Interviewer: A tyrosine on one strand of our target, single-stranded DNA-binding protein, meets two loops of the starting nanobody. Numbering is sequential along each chain.

The target is: MKYIVSRIERVKKEGKAKETGNPYSLDFTNITVLVPVSDTDQYGSKETTYQYGSADNFAKLDALRGKLPCEVEMDLGIEMDKYGNPKTVFTDVKLPQAIKA

The starting binder is: QVQLQESGGGLVQAGGSLRLSCAASEHYGGIETMGWFRQAPGKEREFVAAIMVFFDFPYYADSVKGRFTISRDNAKRTQYLQMSSLKPEDTAVYYCAASNSNNFGQGEDNYDYWGQGTQVTVSS

This is the structural model for those sequences.
């Protein structure tokens, strides 16, 4: 599927929850896309964000720097979290071939 | 407030098909997910299926996978549950639900808005 990507974020953070002292770790790449909206009370676009693998995937998207917003080929998929709940993610991001320097 | 209205329930023979509809009020913005739950007599309400409003991306409970199809007409703010190969075990009140979350939830607490329910009865 083709999506208009508007923002890419690297999220890598570790610490302890203040209330419980339990360790936590955030390690993912967020991809935000523009989604058309058109109904009685609104028109235009809204942003929707899903994870695309770990924070390591951020560097795989470096060809997009300076080019957003732009069209990107990728898919929606399902991952199960550690509690067995489904969550929606982006998968199979296909980038244009890199231009030689 | 979002108001949800189900229709299309009824009596059907085992092996038959039925299509449920759920229309959301003209008044909303903010809904990201729509889904169906069902409650058989004496049982807890259980998740059936859901779909992302802005994507053609559904999720199904294992018990209905391959037999039920959820779809959406965004222009009409209406979702559909096409039920096929119906079994007596599918007999229940079916509820339409909606959420402001952009991820699937399988619990009742994940949904903010509910319809009144429509009865589906599958005879043997």

What does the site look like?

Designer: Every structure and outcome here is a prediction, with no measured affinity behind it. That target tyrosine, Y50, shares the site with nonpolar L76, I78 and P86, polar T48 and T88, and charged K46. We mutate only the binder and compare each step with the template, the best design so far.

Interviewer: We begin with G29→S + F57→I + N103→L. G29 in CDR1 has no steady contact, F57 in CDR2 covers target L76, G77, I78 and T88, and N103 in CDR3 touches K87 and hydrogen-bonds to the T88 backbone. What happens?

Designer: Predicted binding is greatly reduced. No reliable pose emerges, though losing both a broad ring and a hydrogen-bonding amide could be responsible.

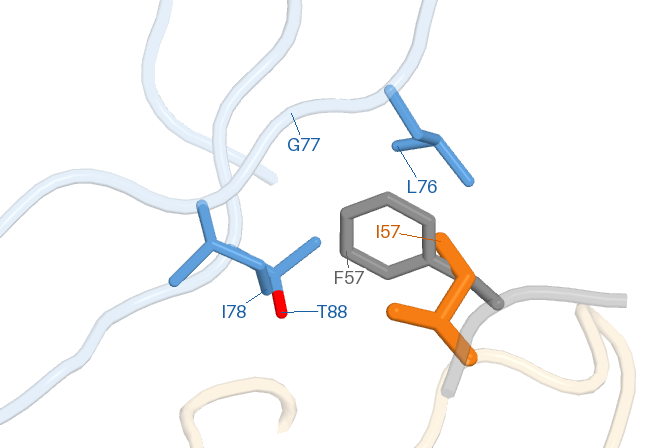
F57→I is shown near target L76, G77, I78 and T88, with the old side chain gray, the new one orange and target residues blue. The close-ups each come from a single predicted structure, whose polar contacts are dashed; the description keeps to bonds found in a majority of the models.

Interviewer: What about F54→N + F57→I + F104→L? Besides F57, this changes the CDR2 ring against target V35, V37 and K46, and the CDR3 ring against I78.

Designer: The predicted effect is strongly negative, and the binder's placement is uncertain. Removing three rings at once probably sacrifices too much nonpolar contact.

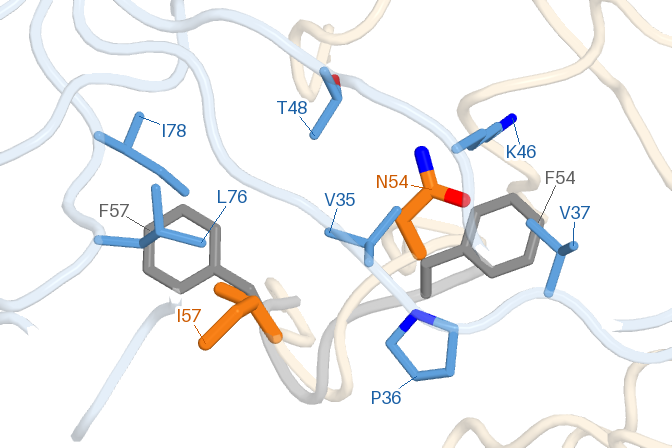
F54→N + F57→I are shown near target V35, V37, K46, L76 and I78.

Interviewer: And D56→G + F104→L? D56 in CDR2 has no steady partner, while F104 touches target I78.

Designer: The pair is predicted to be deleterious. Glycine might loosen CDR2, but without a dependable pose the cause stays open.

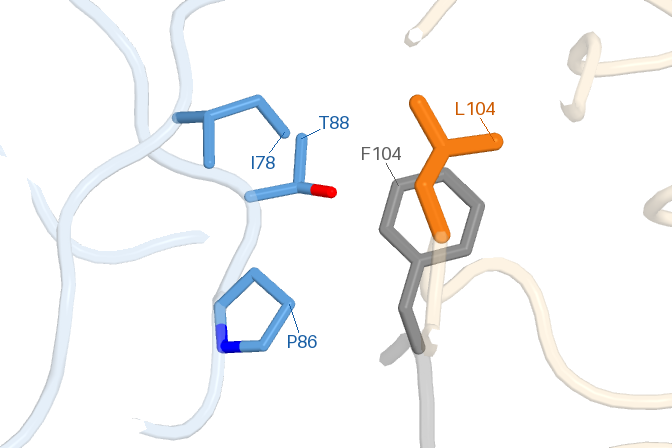
F104→L is shown beside target I78, P86 and T88.

Interviewer: Next is F55→V + F104→L + Q106→T. F55 in CDR2 spans target Y3, V35, T48, Y50 and L76. In CDR3, F104 meets I78 and Q106 meets P86.

Designer: Predicted binding is improved, and this becomes the template. V55 retains target Y50 and L76, L104 rests on P86 and K87, and T106 stays on P86. Binder N102 trades its hydrogen bond to Y50 for bonds to T48 and the T49 backbone, while N103 loses its bond to T88. The smaller valine may let the loops settle differently, but its contribution isn't isolated.

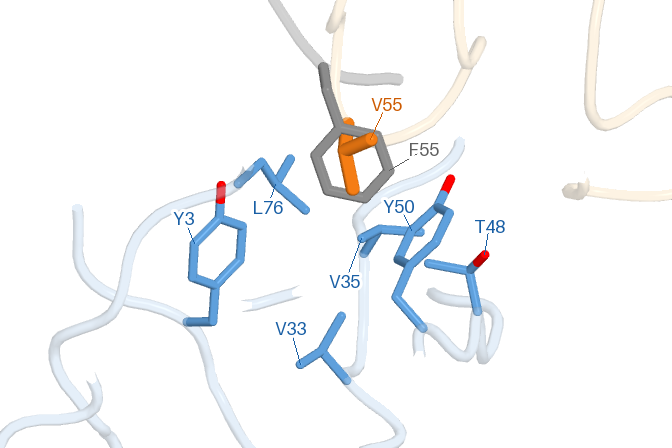
F55→V is shown among target Y3, V35, T48, Y50 and L76.

Interviewer: How does F57→Y + N102→W + L104→I fare? F57 covers the target patch around L76, N102 bonds to T48 and T49, and L104 touches P86 and K87.

Designer: It is predicted to be highly deleterious, leaving no trustworthy pose. Tryptophan may be too bulky where asparagine makes close polar contacts.

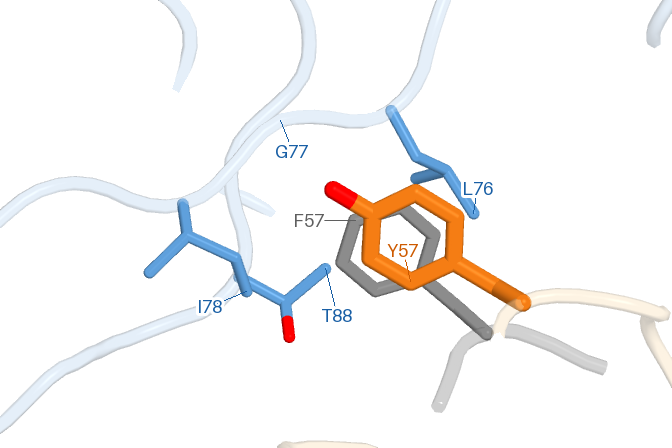
F57→Y is shown against target L76, G77, I78 and T88.

Interviewer: Then F54→N + E108→P? F54 lies against target V35, V37 and K46, and E108 in CDR3 has no steady contact.

Designer: Predicted binding is reduced. N54 keeps only target V35, P108 gains nothing, and binder Y59 loses P86. Asparagine seems to surrender packing here without a hydrogen bond in return, and proline may also constrain CDR3.

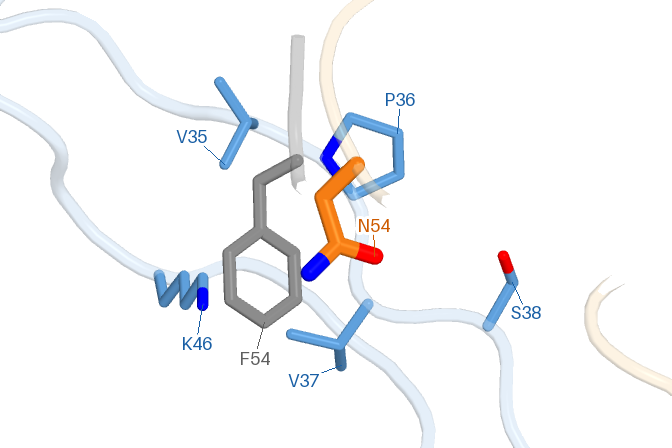
F54→N is shown near target V35, V37 and K46.

Interviewer: Consider E26→M + F54→L + Y59→F + L104→D. E26 in CDR1 now has no steady partner, F54 meets the target valines and K46, Y59 in CDR2 touches I78 and P86, and L104 touches P86 and K87.

Designer: There is a large negative predicted effect, with no clear pose. One possible cost is stripping water from aspartate's charge beside target P86.

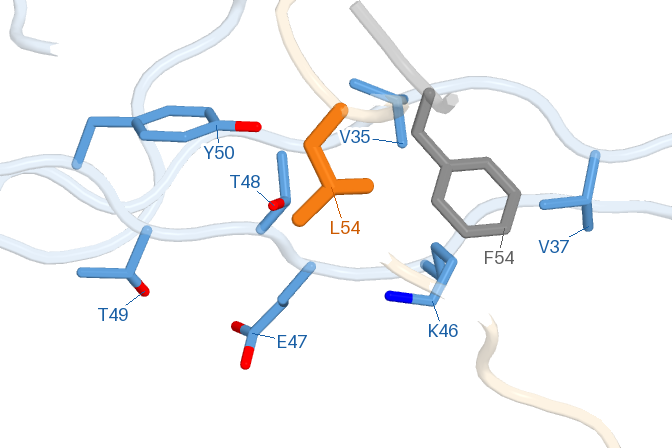
F54→L is overlaid on the template's pose near target V35, V37 and K46.

Interviewer: What of E32→L + Y59→W + N102→M + L104→Y? E32 in CDR1 forms a salt bridge with target K46, both it and N102 hydrogen-bond to T48, and Y59 and L104 both touch P86.

Designer: Predicted binding is sharply reduced. The new contacts are uncertain, but leucine and methionine cannot reproduce those polar side-chain interactions, which likely contributes.

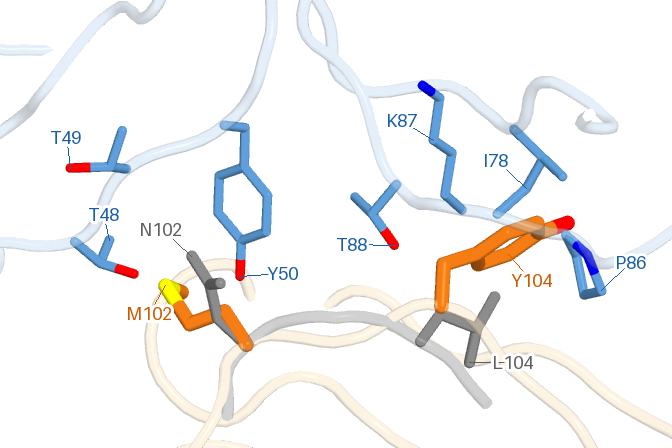
N102→M + L104→Y are overlaid on the template's pose near target T48, Y50, P86 and K87.

Interviewer: The next step is M52→D + F57→I + G107→K + N110→Y. M52 in CDR2 touches target T88, F57 covers its usual patch, and the two CDR3 residues lack steady contacts.

Designer: This combination is predicted to be deleterious. D52 hydrogen-bonds to target Y50, but I57 loses G77 and T88, and K107 and Y110 find no partners. Isoleucine's smaller footprint may outweigh the new bond.

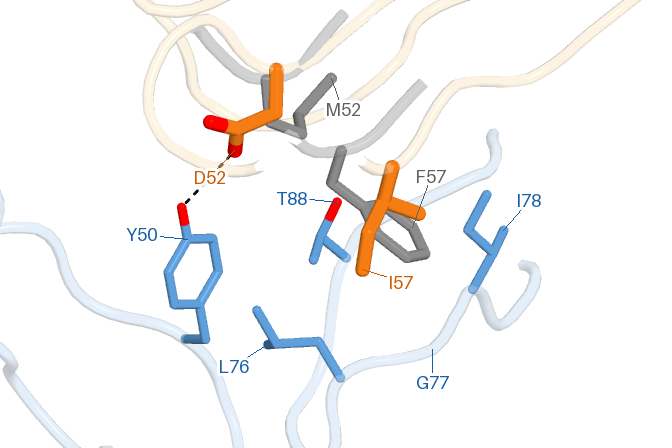
F57→I + M52→D are shown with target Y50, L76, G77, I78 and T88.

Interviewer: And Y28→R + F57→Y + L104→E? Y28 in CDR1 grazes target Q42, F57 lies over L76 and its neighbors, and L104 meets P86 and K87.

Designer: The predicted effect is strongly negative, with no settled placement. An added hydroxyl and a charge may both be poorly suited to positions making nonpolar contacts.

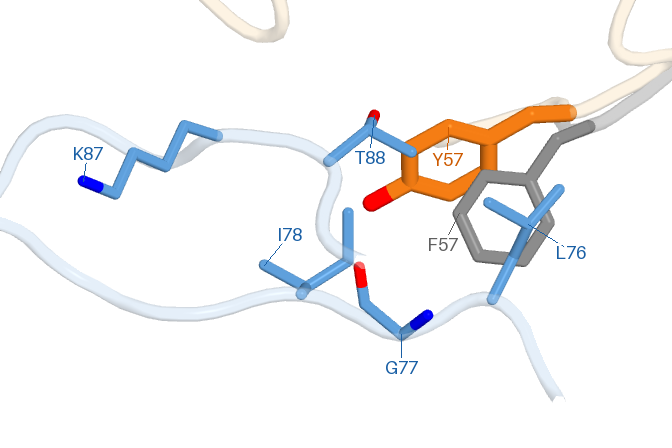
F57→Y is overlaid on the template's pose near target L76, G77, I78 and T88.

Interviewer: How about E26→P + Y59→K + L104→P? E26 has no steady contact, Y59 touches target I78 and P86, and L104 touches P86 and K87.

Designer: Predicted binding is greatly reduced, and the pose is unresolved. Two prolines could distort the loops, while lysine replaces a packing ring with a charge.

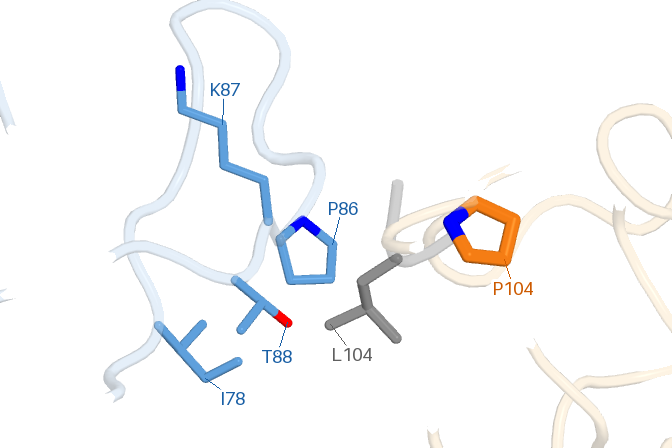
L104→P is overlaid on the template's pose beside target I78, P86, K87 and T88.

Interviewer: Now M52→N + L104→F. M52 rests on target T88, and L104 on P86 and K87.

Designer: The pair is predicted to be beneficial and is carried forward. N52 touches target Y50 and hydrogen-bonds to T88, while the restored F104 bridges I78 and P86. Both plausibly help, with an amide matching a polar partner and a ring spanning two nonpolar ones.

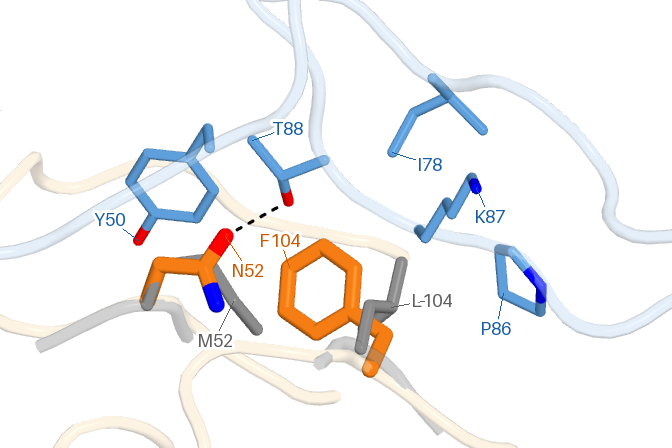
L104→F + M52→N are shown with target Y50, I78, P86 and T88.

Interviewer: What follows from G29→S + I31→V + N52→D + F54→N? In CDR1, G29 brushes target K46 and I31 has no steady contact. N52 meets Y50 and T88, and F54 meets V35, V37 and K46.

Designer: The predicted effect is positive, giving a new template. D52 hydrogen-bonds to target Y50 and T88, N54 bonds to K46 and touches T48, and S29 and V31 have no steady partners. Binder F104 adds contacts with K87 and T88 and a backbone hydrogen bond to P86. D52 and N54 each appear in an earlier deleterious combination, so their value probably depends on the surrounding residues.

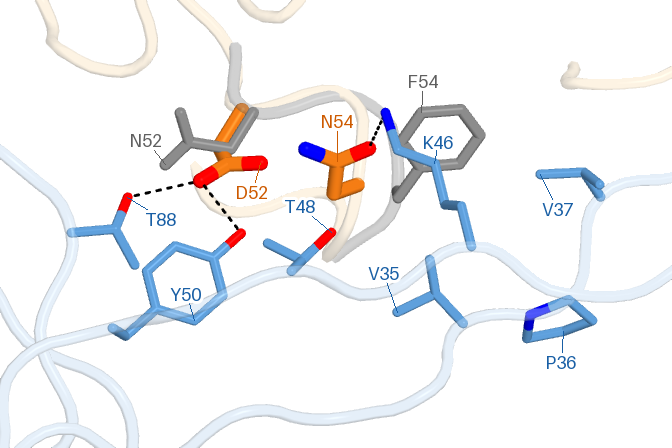
F54→N + N52→D are shown near target K46, T48, Y50 and T88.

Interviewer: What does F57→I + F104→L do here? F57 covers target L76, G77, I78 and T88, and F104 covers I78, P86, K87 and T88.

Designer: Predicted binding is reduced. I57 loses target G77, and L104 keeps only P86, including the backbone bond. The branched side chains apparently cover these strands less well than flat rings.

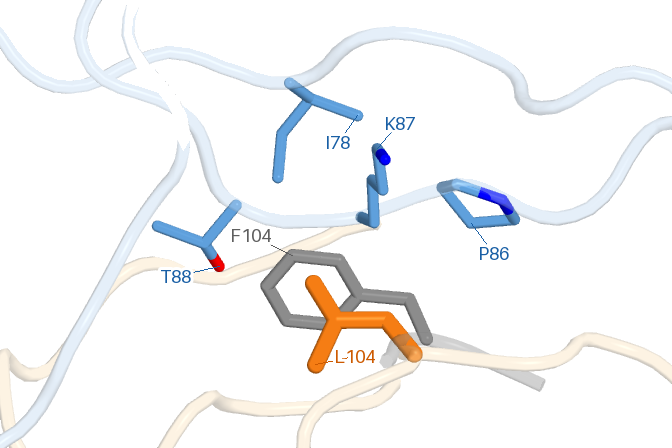
F104→L is shown against target I78, P86, K87 and T88.

Interviewer: And F104→L + N110→L? F104 has those same partners, while N110 only skims target N85.

Designer: The predicted effect is negative. L104 again loses target I78, K87 and T88, while L110 still just skims N85. That points toward the missing ring, although the second mutation may contribute.

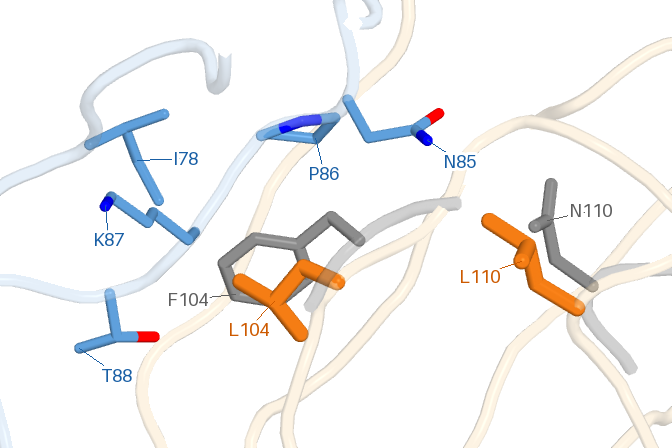
F104→L + N110→L are shown near target I78, N85, P86 and K87.

Interviewer: Take N103→L + F104→L + G107→K. N103 now hydrogen-bonds to target D81 and touches N85 and K87, F104 covers the patch around P86, and G107 has no steady partner.

Designer: This step is predicted to be deleterious. L103 retains only target K87, L104 only P86, and K107 adds nothing. Both the lost bond and the thinner packing probably matter.

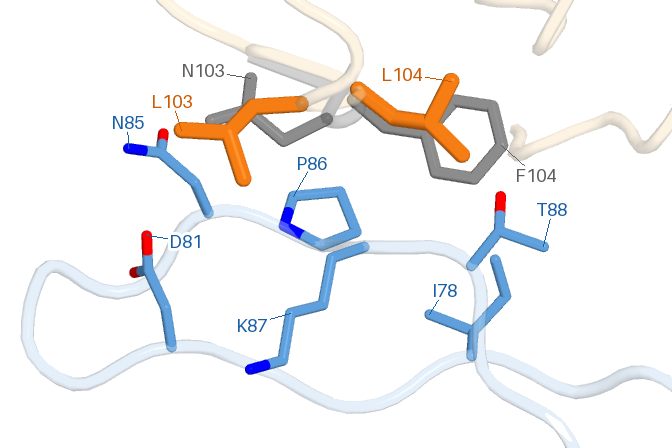
F104→L + N103→L are shown with target I78, D81, N85, P86 and K87.

Interviewer: What about D52→E + N54→Q + G105→N? D52 bonds to target Y50 and T88, N54 bonds to K46 and touches T48, and G105 in CDR3 grazes N85.

Designer: Predicted binding is sharply reduced. E52 keeps both bonds and N105 still grazes target N85, but Q54 touches K46 without bonding. Binder F104 loses K87, T88 and its backbone bond to P86. Longer side chains may shift the fit, or CDR3 may need glycine's flexibility.

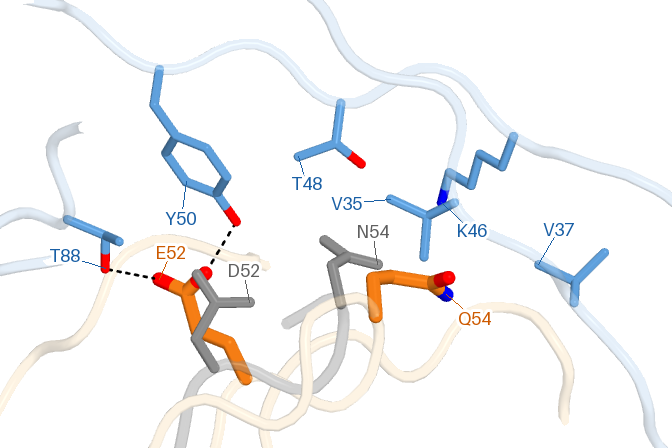
N54→Q + D52→E are shown near target K46, T48, Y50 and T88.

Interviewer: And S101→R + N103→L? S101 in CDR3 has no steady contact, while N103 engages target D81, N85 and K87.

Designer: The pair has a negative predicted effect. Neither new residue holds a contact, and binder framework residue R77 loses its salt bridge to target D41. Removing the amide that bonds to D81 is a plausible cause.

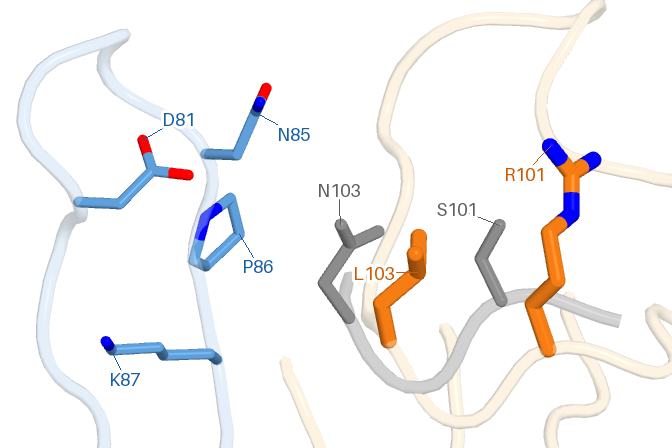
N103→L + S101→R are shown near target D81, N85, P86 and K87.

Interviewer: Which design comes out best overall?

Designer: The template carrying G29→S + I31→V + M52→D + F54→N + F55→V + Q106→T. Its predicted binding is greatly improved over the start, and its interface is modelled with confidence.

Its sequence is: QVQLQESGGGLVQAGGSLRLSCAASEHYSGVETMGWFRQAPGKEREFVAAIDVNVDFPYYADSVKGRFTISRDNAKRTQYLQMSSLKPEDTAVYYCAASNSNNFGTGEDNYDYWGQGTQVTVSS

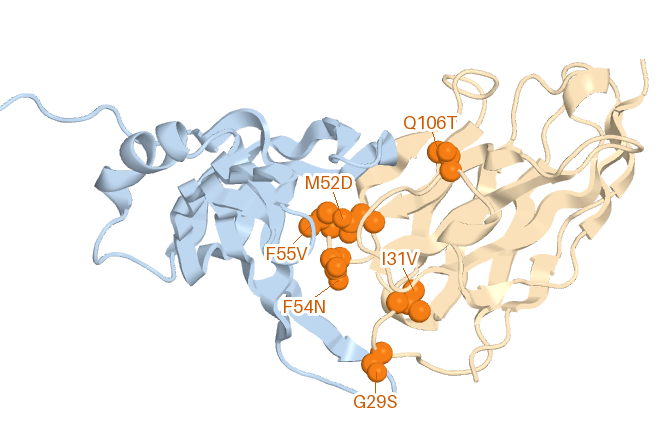
The whole final complex is shown with the target pale blue, the binder pale orange and side chains that differ from the start as orange spheres.

Interviewer: So what does this target want from a binder?

Designer: The predictions favor phenylalanines at binder positions 57 and 104, covering target L76 to I78 and P86 to T88. Alongside them, binder Y59 rests on I78 and P86, and compact V55 suffices against Y50 and L76.

They also favor short polar side chains around that core: binder D52 for target Y50 and T88, N54 for K46, and N103 for D81. Binder E32 pairs with target K46, R77 pairs with D39 and D41, and H27 hydrogen-bonds to D39 and Q42.

Because the mutations come in groups, individual preferences remain inferences. Still, the predictions argue against isoleucine or tyrosine at binder position 57, acids or proline at 104, leucine at 103, and lengthening 52 and 54 while replacing G105.